# Side-chain variants of a minibinder for aspartate 1-decarboxylase

A phenylalanine on a loop of bacterial aspartate 1-decarboxylase offered an aromatic surface within a site built largely from loops and strands. An 80-residue minibinder was modelled with its second and third helices across this site.

Target sequence: MAYRKMLKSKIHRACVTQADLDYEGSITISPELLKAANILPYEAVNVWNITAGTRFETYAITGEKGSTDICVNGAAAHLVTPGDLVIIASFTQILEEDCAAHEPTVVFVDQFNRLKEIRPERIGVKNKIPCSA

Starting binder sequence: MTEEEAIQIARENIEEMKRWIFENGTEVEAVFRKFQETTAEAKKIIPSEKLMGVYIKFFLKNMSKAYEKRYAELEALENQ

Predicted complex (target, then binder):
């Protein structure tokens, strides 16, 4: 039995609003975005900084309900500047025989960090095909 | 630089972006690129991450209202 580490979800192009060196390492994300991305509090996430080209691993903590803030806390705050765009990605272990059916979740936000769309992303699909007909 | 000065930069950039949206429309990827350009310019002149946080929070809060208003105006025109 073999497991593969597979993308579970990502929050696409969220804007960092705060970088705070004085807290323990984490990334603060609204409960709405965490739920949409199927990310639990304290779950490990990778943060890919599109603007700066850096990346780091941290864990998610829950922000205030309804907030559009994305706060990078702790030493990782050196790797971002408020205004940077990031992808927040989560991964999971999938049995190899189940990987072909695995559909990662993509959470799109607008330029103001508000939830815009949630949709599955199929492995290997390059052209857009609507999930609903 | 003070927080009030960072907010004043945000006000000026909000007005510029409002004009840009009025002239160029509300297509998401185009607005996103203009936002990126405006943010990159602000980063060059705002000296600290704390002040940049103040700038970004003020900018996003006020721009979302302006974007929504312009988006609705354009939809109304298309339905005439």
């Amino acid at each position: 039995m073999a497991y593969r580490k597979m993308l579970k979800s990502k929050i696409h192009r969220a804007c960092v609003t705060q970088a705070d060196l004085d807290y323990e390492g984490s990334i603060t994300i609204s409960p709405e975005l965490l739920k949409a991305a199927n990310i639990l509090p304290y779950e490990a996430v990778n943060v890919w900084n599109i603007t700066a080209g850096t990346r780091f691993e941290t864990y998610a903590i829950t922000g205030e309900k309804g907030s559009t803030d994305i706060c990078v806390n702790g030493a990782a705050a050196h790797l971002v500047t408020p205004g940077d765009l990031v992808i927040i990605a989560s991964f999971t272990q999938i049995l190899e025989e189940d990987c072909a059916a695995h559909e990662p979740t993509v959470v799109f936000v607008d330029q103001f960090n508000r939830l815009k769309e949630i949709r599955p992303e199929r492995i290997g699909v390059k052209n857009k095909i609507p999930c609903s007909a | 630089m003070t927080e009030e000065e960072a907010i004043q930069i945000a006000r000026e950039n909000i007005e510029e972006m409002k004009r840009w949206i009025f002239e160029n429309g509300t297509e998401v990827e185009a607005v996103f690129r203009k936002f990126q350009e405006t943010t990159a310019e602000a980063k060059k002149i705002i000296p600290s991450e704390k002040l940049m946080g103040v700038y970004i929070k003020f900018f996003l809060k006020n721009m979302s209202k302006a974007y929504e208003k312009r988006y609705a105006e354009l939809e109304a025109l298309e339905n005439q």

Every structure and effect described here was computed, with outcomes judged from predicted interfaces rather than from experiments. Each step mutated the working design, meaning the best binder so far, and was compared with it.

## 1. Glu49→Lys

Glu49→Lys made the modelled interaction much stronger. In helix 3, the glutamate had rested against target Pro82. Lysine kept that contact and added hydrogen bonds to target Thr81 and the Val80 backbone. Unlike a carboxylate, its amine can donate hydrogen bonds, which probably suited this loop. The mutation was carried forward.

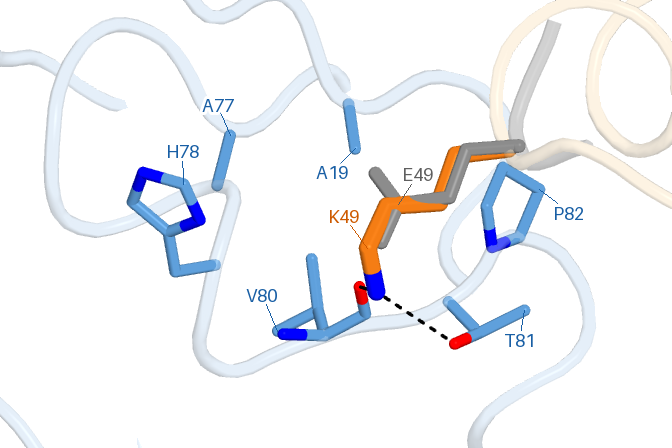
Glu49→Lys, with the old side chain in gray, the new one in orange, and target residues including Val80, Thr81 and Pro82 in blue. These views use one predicted model apiece and draw its polar contacts as dashes; the text follows the consensus of the predictions, so the two can differ.

## 2. Glu68→Trp

Glu68→Trp was computed to be unfavorable. This helix 3 glutamate had formed a salt bridge with target Arg114, whereas tryptophan only grazed target Asp110. The ring apparently offered too little to replace the charge pair, and Glu68 stayed.

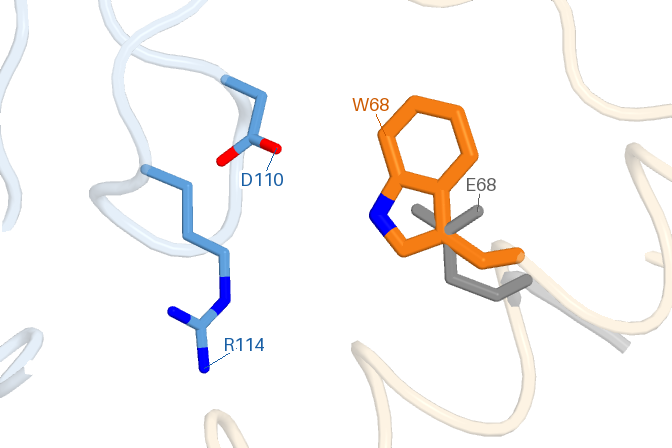
Glu68→Trp beside target Asp110 and Arg114.

## 3. Lys49→His

Lys49→His gave a poorer predicted binder. Histidine still hydrogen-bonded to target Thr81 and lay against Pro82, but the bond to the Val80 backbone disappeared. Elsewhere, binder Lys43 lost contact with target Thr81, and binder Ser64 gained a hydrogen bond to target Arg114. Lysine's longer reach or positive charge may have mattered, and it was retained.

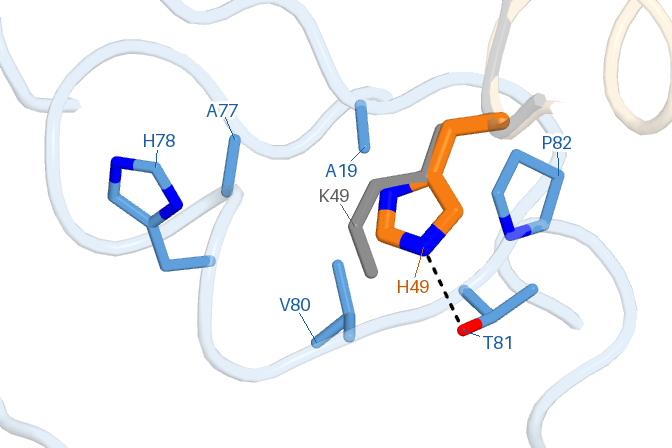
Lys49→His near target Val80, Thr81 and Pro82.

## 4. Ile56→Arg

Ile56→Arg was predicted to be severely damaging. From helix 3, isoleucine had nestled against target Thr17, Pro82 and Gly83. The arginine variant could not be placed reliably on the target, so its contacts were unknown. A long, charged side chain plausibly fitted this spot badly, and the mutation was dropped.

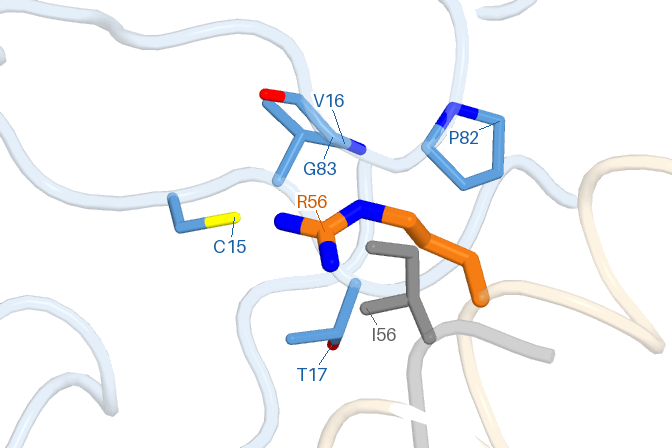
Ile56→Arg with target Cys15, Thr17, Pro82 and Gly83.

## 5. Phe32→Arg and Phe35→Met

Together, Phe32→Arg and Phe35→Met were predicted to be advantageous. In helix 2, Phe32 had touched target Arg13, Leu85 and Gln111. Arginine lay against target Asp110 and Gln111 and hydrogen-bonded to the backbones of Val109 and Asp110, despite the like charge of Arg13 nearby. Position 35 exchanged target Cys15 for Gln111 and Phe112.

Among other shifts, binder Glu29 lost its salt bridge to target Arg13, and binder Leu60 lost contact with target Phe112. The new bonds and packing may have outweighed these losses, although neither mutation could be credited alone. Both entered the working design.

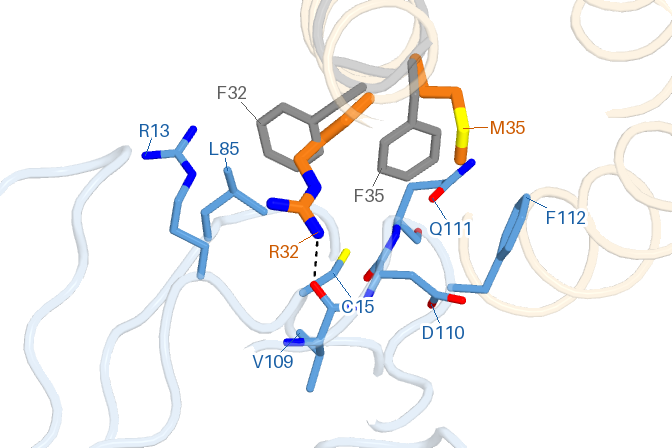
Phe32→Arg and Phe35→Met among target Arg13, Cys15, Leu85 and Val109 through Phe112.

## 6. Gly53→Val

With Gly53→Val, the design was predicted to bind more weakly. The helix 3 glycine had only skimmed target Thr17 and Pro82, while valine pressed against Gln18 and Pro82. Binder Lys49 traded its hydrogen bond with target Thr81 for bonds to the Ala77 and His78 backbones, and binder Thr39 lost contact with target Gly83. The added bulk may have disturbed neighboring interactions. Glycine was kept.

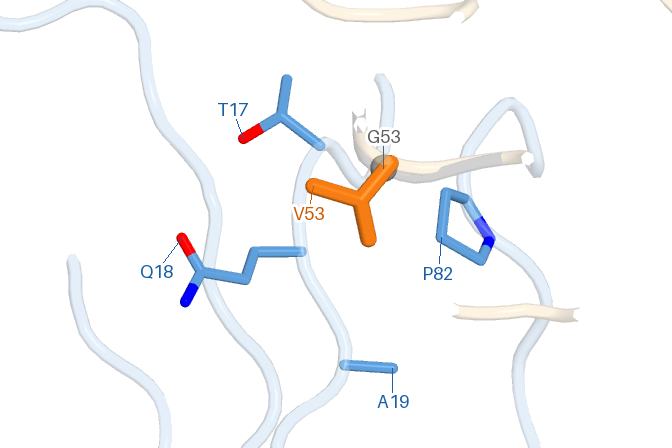
Gly53→Val facing target Thr17, Gln18, Ala19 and Pro82.

## 7. Arg32→Tyr and Lys57→Leu

Arg32→Tyr with Lys57→Leu made the modelled interaction far weaker. Tyrosine hydrogen-bonded to target Arg13 but lacked arginine's bonds to the Val109 and Asp110 backbones. In helix 3, leucine still touched target Thr17 and Gln18, without lysine's hydrogen bond to Gln18 or salt bridge to Asp69. Losing these polar contacts was a plausible cause, even though binder Glu29 paired again with target Arg13. The mutations' effects were not separated, and neither was kept.

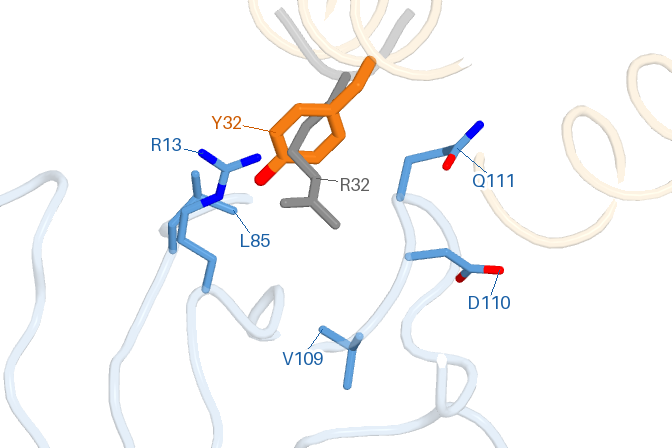
Arg32→Tyr near target Arg13, Val109, Asp110 and Gln111.

## 8. Ile56→Thr

Ile56→Thr produced a poorer predicted binder. Isoleucine had by now been contacting target Cys15, Thr17 and Gly83, whereas threonine met Thr17 and Pro82. The smaller, more polar side chain probably covered this patch less well, so Ile56 remained.

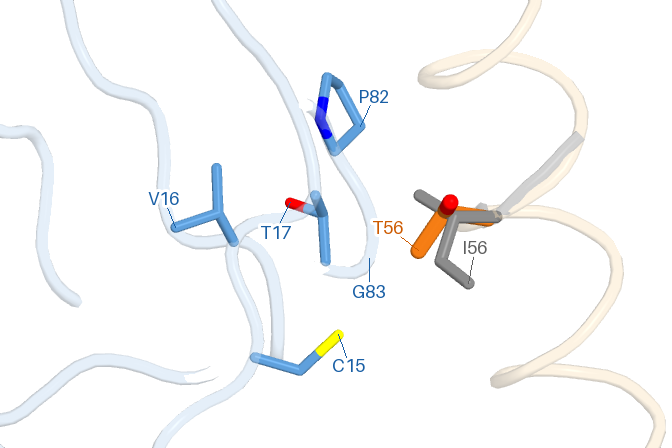
Ile56→Thr against target Cys15, Thr17, Pro82 and Gly83.

## 9. Met35→Tyr

The Met35→Tyr mutation was computed to be unfavorable. Both side chains lay against target Gln111 and Phe112, but with tyrosine present, binder Arg32 lost its contact with target Gln111 and its bond to the Asp110 backbone. Flexible methionine may have accommodated its neighbor better than a rigid ring did, and it stayed.

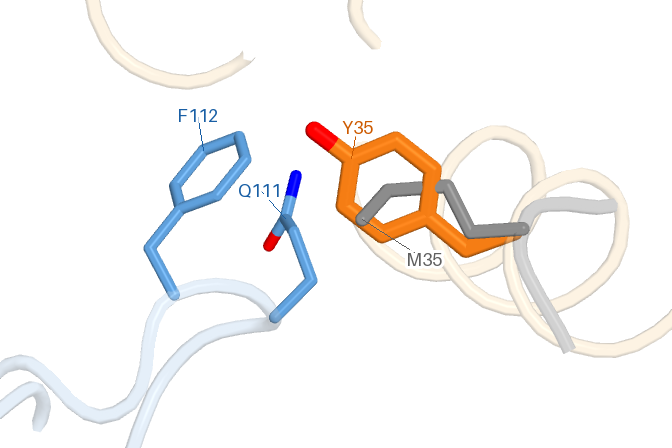
Met35→Tyr beside target Gln111 and Phe112.

## 10. Ser64→Gln

Ser64→Gln was predicted to be tolerated, with essentially no change. In helix 3, serine had touched target Phe112 and hydrogen-bonded to Arg114. Glutamine contacted both without that bond, and binder Met63 lost contact with target Phe112. These changes may have balanced out, and the working design kept serine.

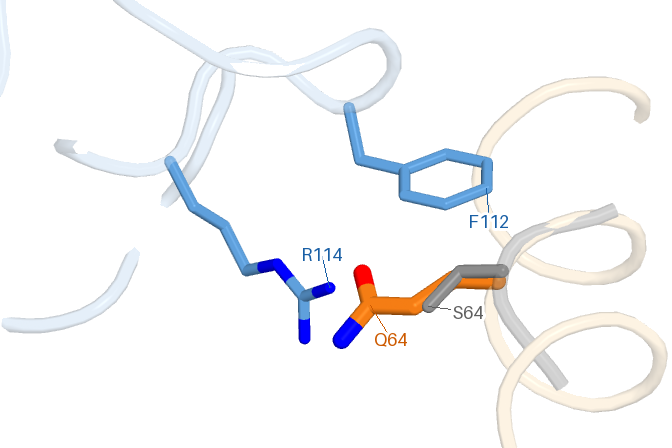
Ser64→Gln with target Phe112 and Arg114.

## 11. Gln36→Tyr and Lys49→Glu

The variant carrying Gln36→Tyr and Lys49→Glu was predicted to bind much more weakly. Tyrosine preserved the contact from helix 2 to target Leu85. Glutamate only brushed the target around Val80, Thr81 and Pro82, forfeiting lysine's hydrogen bonds, and binder Arg32 lost its bond to the target Asp110 backbone. Step 1 pointed to position 49 as the likelier cause, though a contribution from tyrosine could not be excluded. Both mutations were discarded.

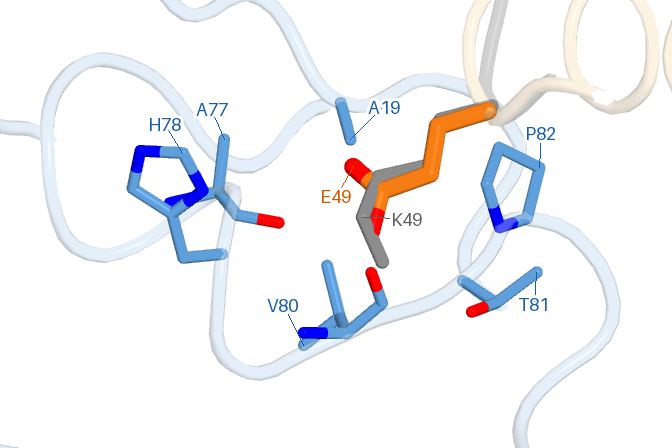
Lys49→Glu near target Ala19, Ala77, Val80, Thr81 and Pro82.

## 12. Glu68→Asp

With Glu68→Asp, the design was predicted to bind more tightly. Aspartate preserved the salt bridge to target Arg114. Elsewhere, target Arg13 regained its salt bridge with binder Glu29 and accepted a backbone hydrogen bond from binder Arg32. The shorter acid may have let the helices settle differently, but its own contacts did not explain the gain. Asp68 was carried forward.

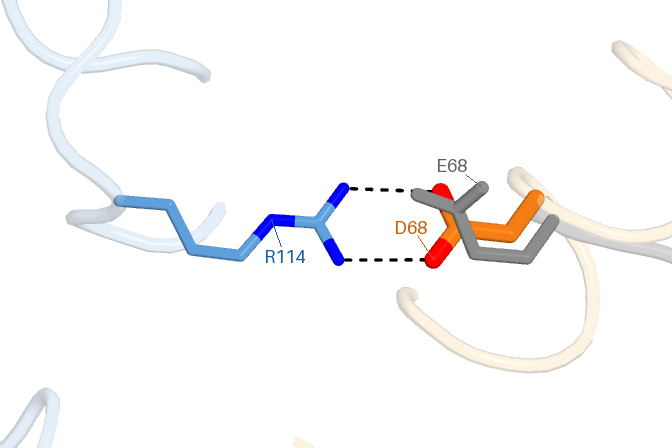
Glu68→Asp opposite target Arg114.

## 13. Val28→Leu and Ser64→Ala

Val28→Leu and Ser64→Ala left the modelled interaction about as strong as before. In helix 2, leucine kept valine's contact with target Asp110 and also reached Lys116, while binder Val31 lost contact with target Gln111. Alanine touched target Phe112 as serine had, suggesting that the hydroxyl was dispensable. Neither mutation was adopted.

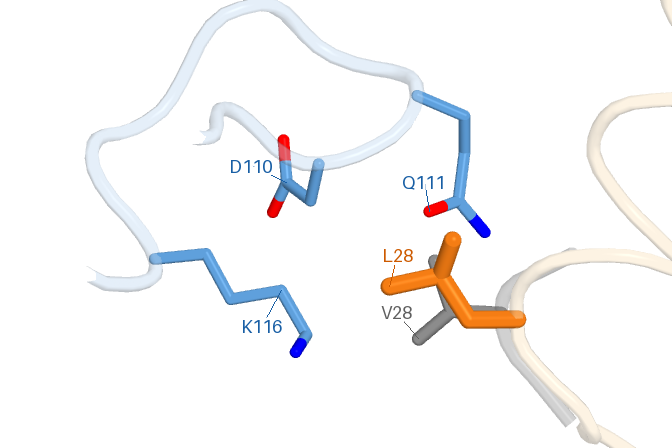
Val28→Leu near target Asp110, Gln111 and Lys116.

## 14. Lys57→Thr

Lys57→Thr was computed to be roughly neutral. Lysine's hydrogen bond to target Gln18 and salt bridge to Asp69 gave way to faint contacts with Thr17 and Gln18. Those bonds apparently added little, perhaps because water competes well for such groups. This also hinted that position 32 had mattered more in step 7. Lys57 remained.

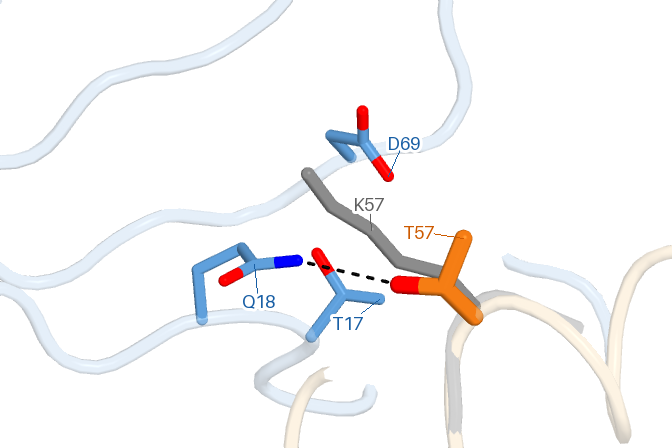
Lys57→Thr with target Thr17, Gln18 and Asp69.

## 15. Ser64→Lys

Ser64→Lys gave neither a better nor a poorer predicted binder. Lysine kept the contact with target Phe112 and reached Arg114, while binder Lys57 and Leu60 lost their packing against target Gln18 and Cys15, respectively. Position 64 seemed to accept varied sizes and polarities. The working design was unchanged.

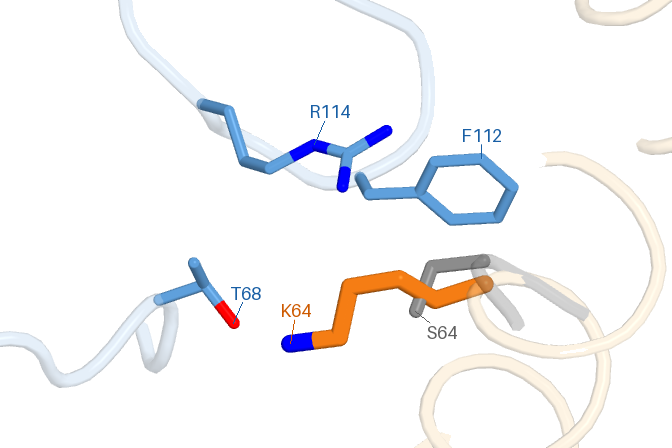
Ser64→Lys among target Thr68, Phe112 and Arg114.

## 16. Lys57→Asp

Lys57→Asp was predicted to be tolerated, with no clear effect. Aspartate gave up lysine's bonds to target Gln18 and Asp69 and placed a like charge near the latter. A new hydrogen bond from the binder's Gly53 backbone to target Gln18 may have compensated, although the threonine result also suggested that charge mattered little here. The mutation was not kept.

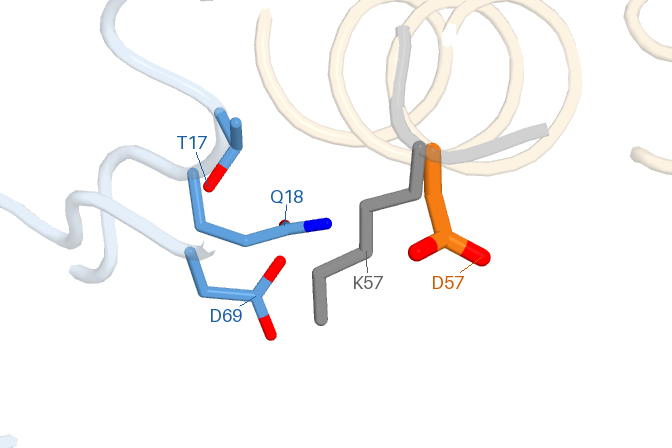
Lys57→Asp beside target Thr17, Gln18 and Asp69.

## 17. Ile7→Leu

Ile7→Leu made no appreciable difference to the modelled interaction. Neither side chain at this helix 1 position made steady contact with the target, which probably explained the result. Ile7 stayed.

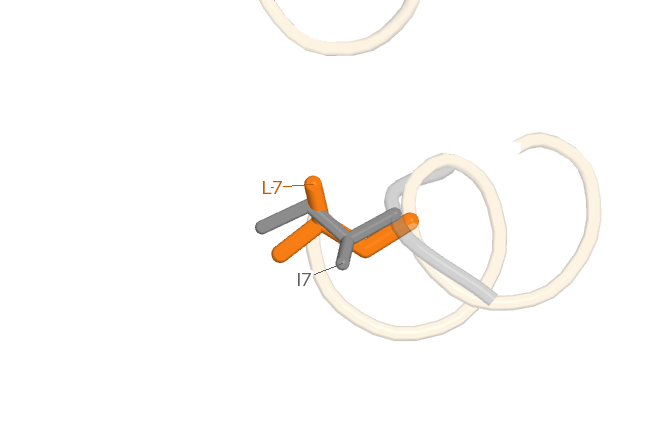
Ile7→Leu, with no target residue close enough to be drawn.

## The final design and the target's preferences

The best design came from step 12 and carried Phe32→Arg, Phe35→Met, Glu49→Lys and Glu68→Asp. It was a far better predicted binder than the starting design, and its interface was modelled with confidence.

Final binder sequence: MTEEEAIQIARENIEEMKRWIFENGTEVEAVRRKMQETTAEAKKIIPSKKLMGVYIKFFLKNMSKAYDKRYAELEALENQ

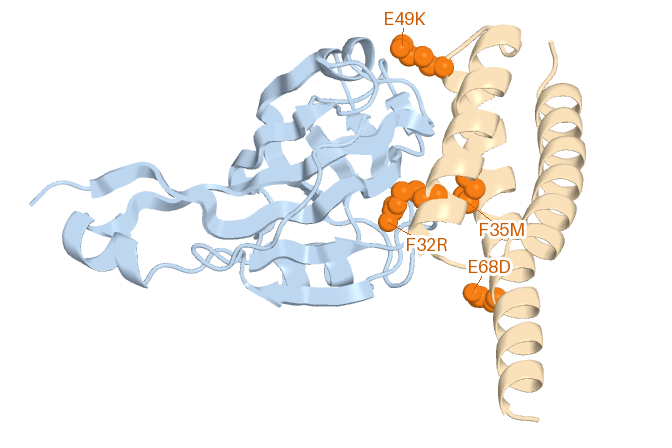
The final complex, with the target in pale blue, the binder in pale orange, and side chains that differ from the start as orange spheres.

On helix 3, the predictions favored a long, positive hydrogen-bond donor at position 49, facing target Val80 and Thr81, and nonpolar isoleucine at 56, against target Thr17, Pro82 and Gly83. They also favored an acid at 68, preferably aspartate, paired with target Arg114. On helix 2, they favored Arg32 and Met35 together, the arginine bonding to target backbone and the methionine lying against target Gln111 and Phe112. Binder Met63 and Tyr67 also contacted that phenylalanine but were never varied.

Binder positions 57 and 64 were permissive. The predictions disfavored glutamate or histidine at 49, valine in place of Gly53, arginine or threonine at 56, tryptophan at 68, and tyrosine at 35 and probably at 32.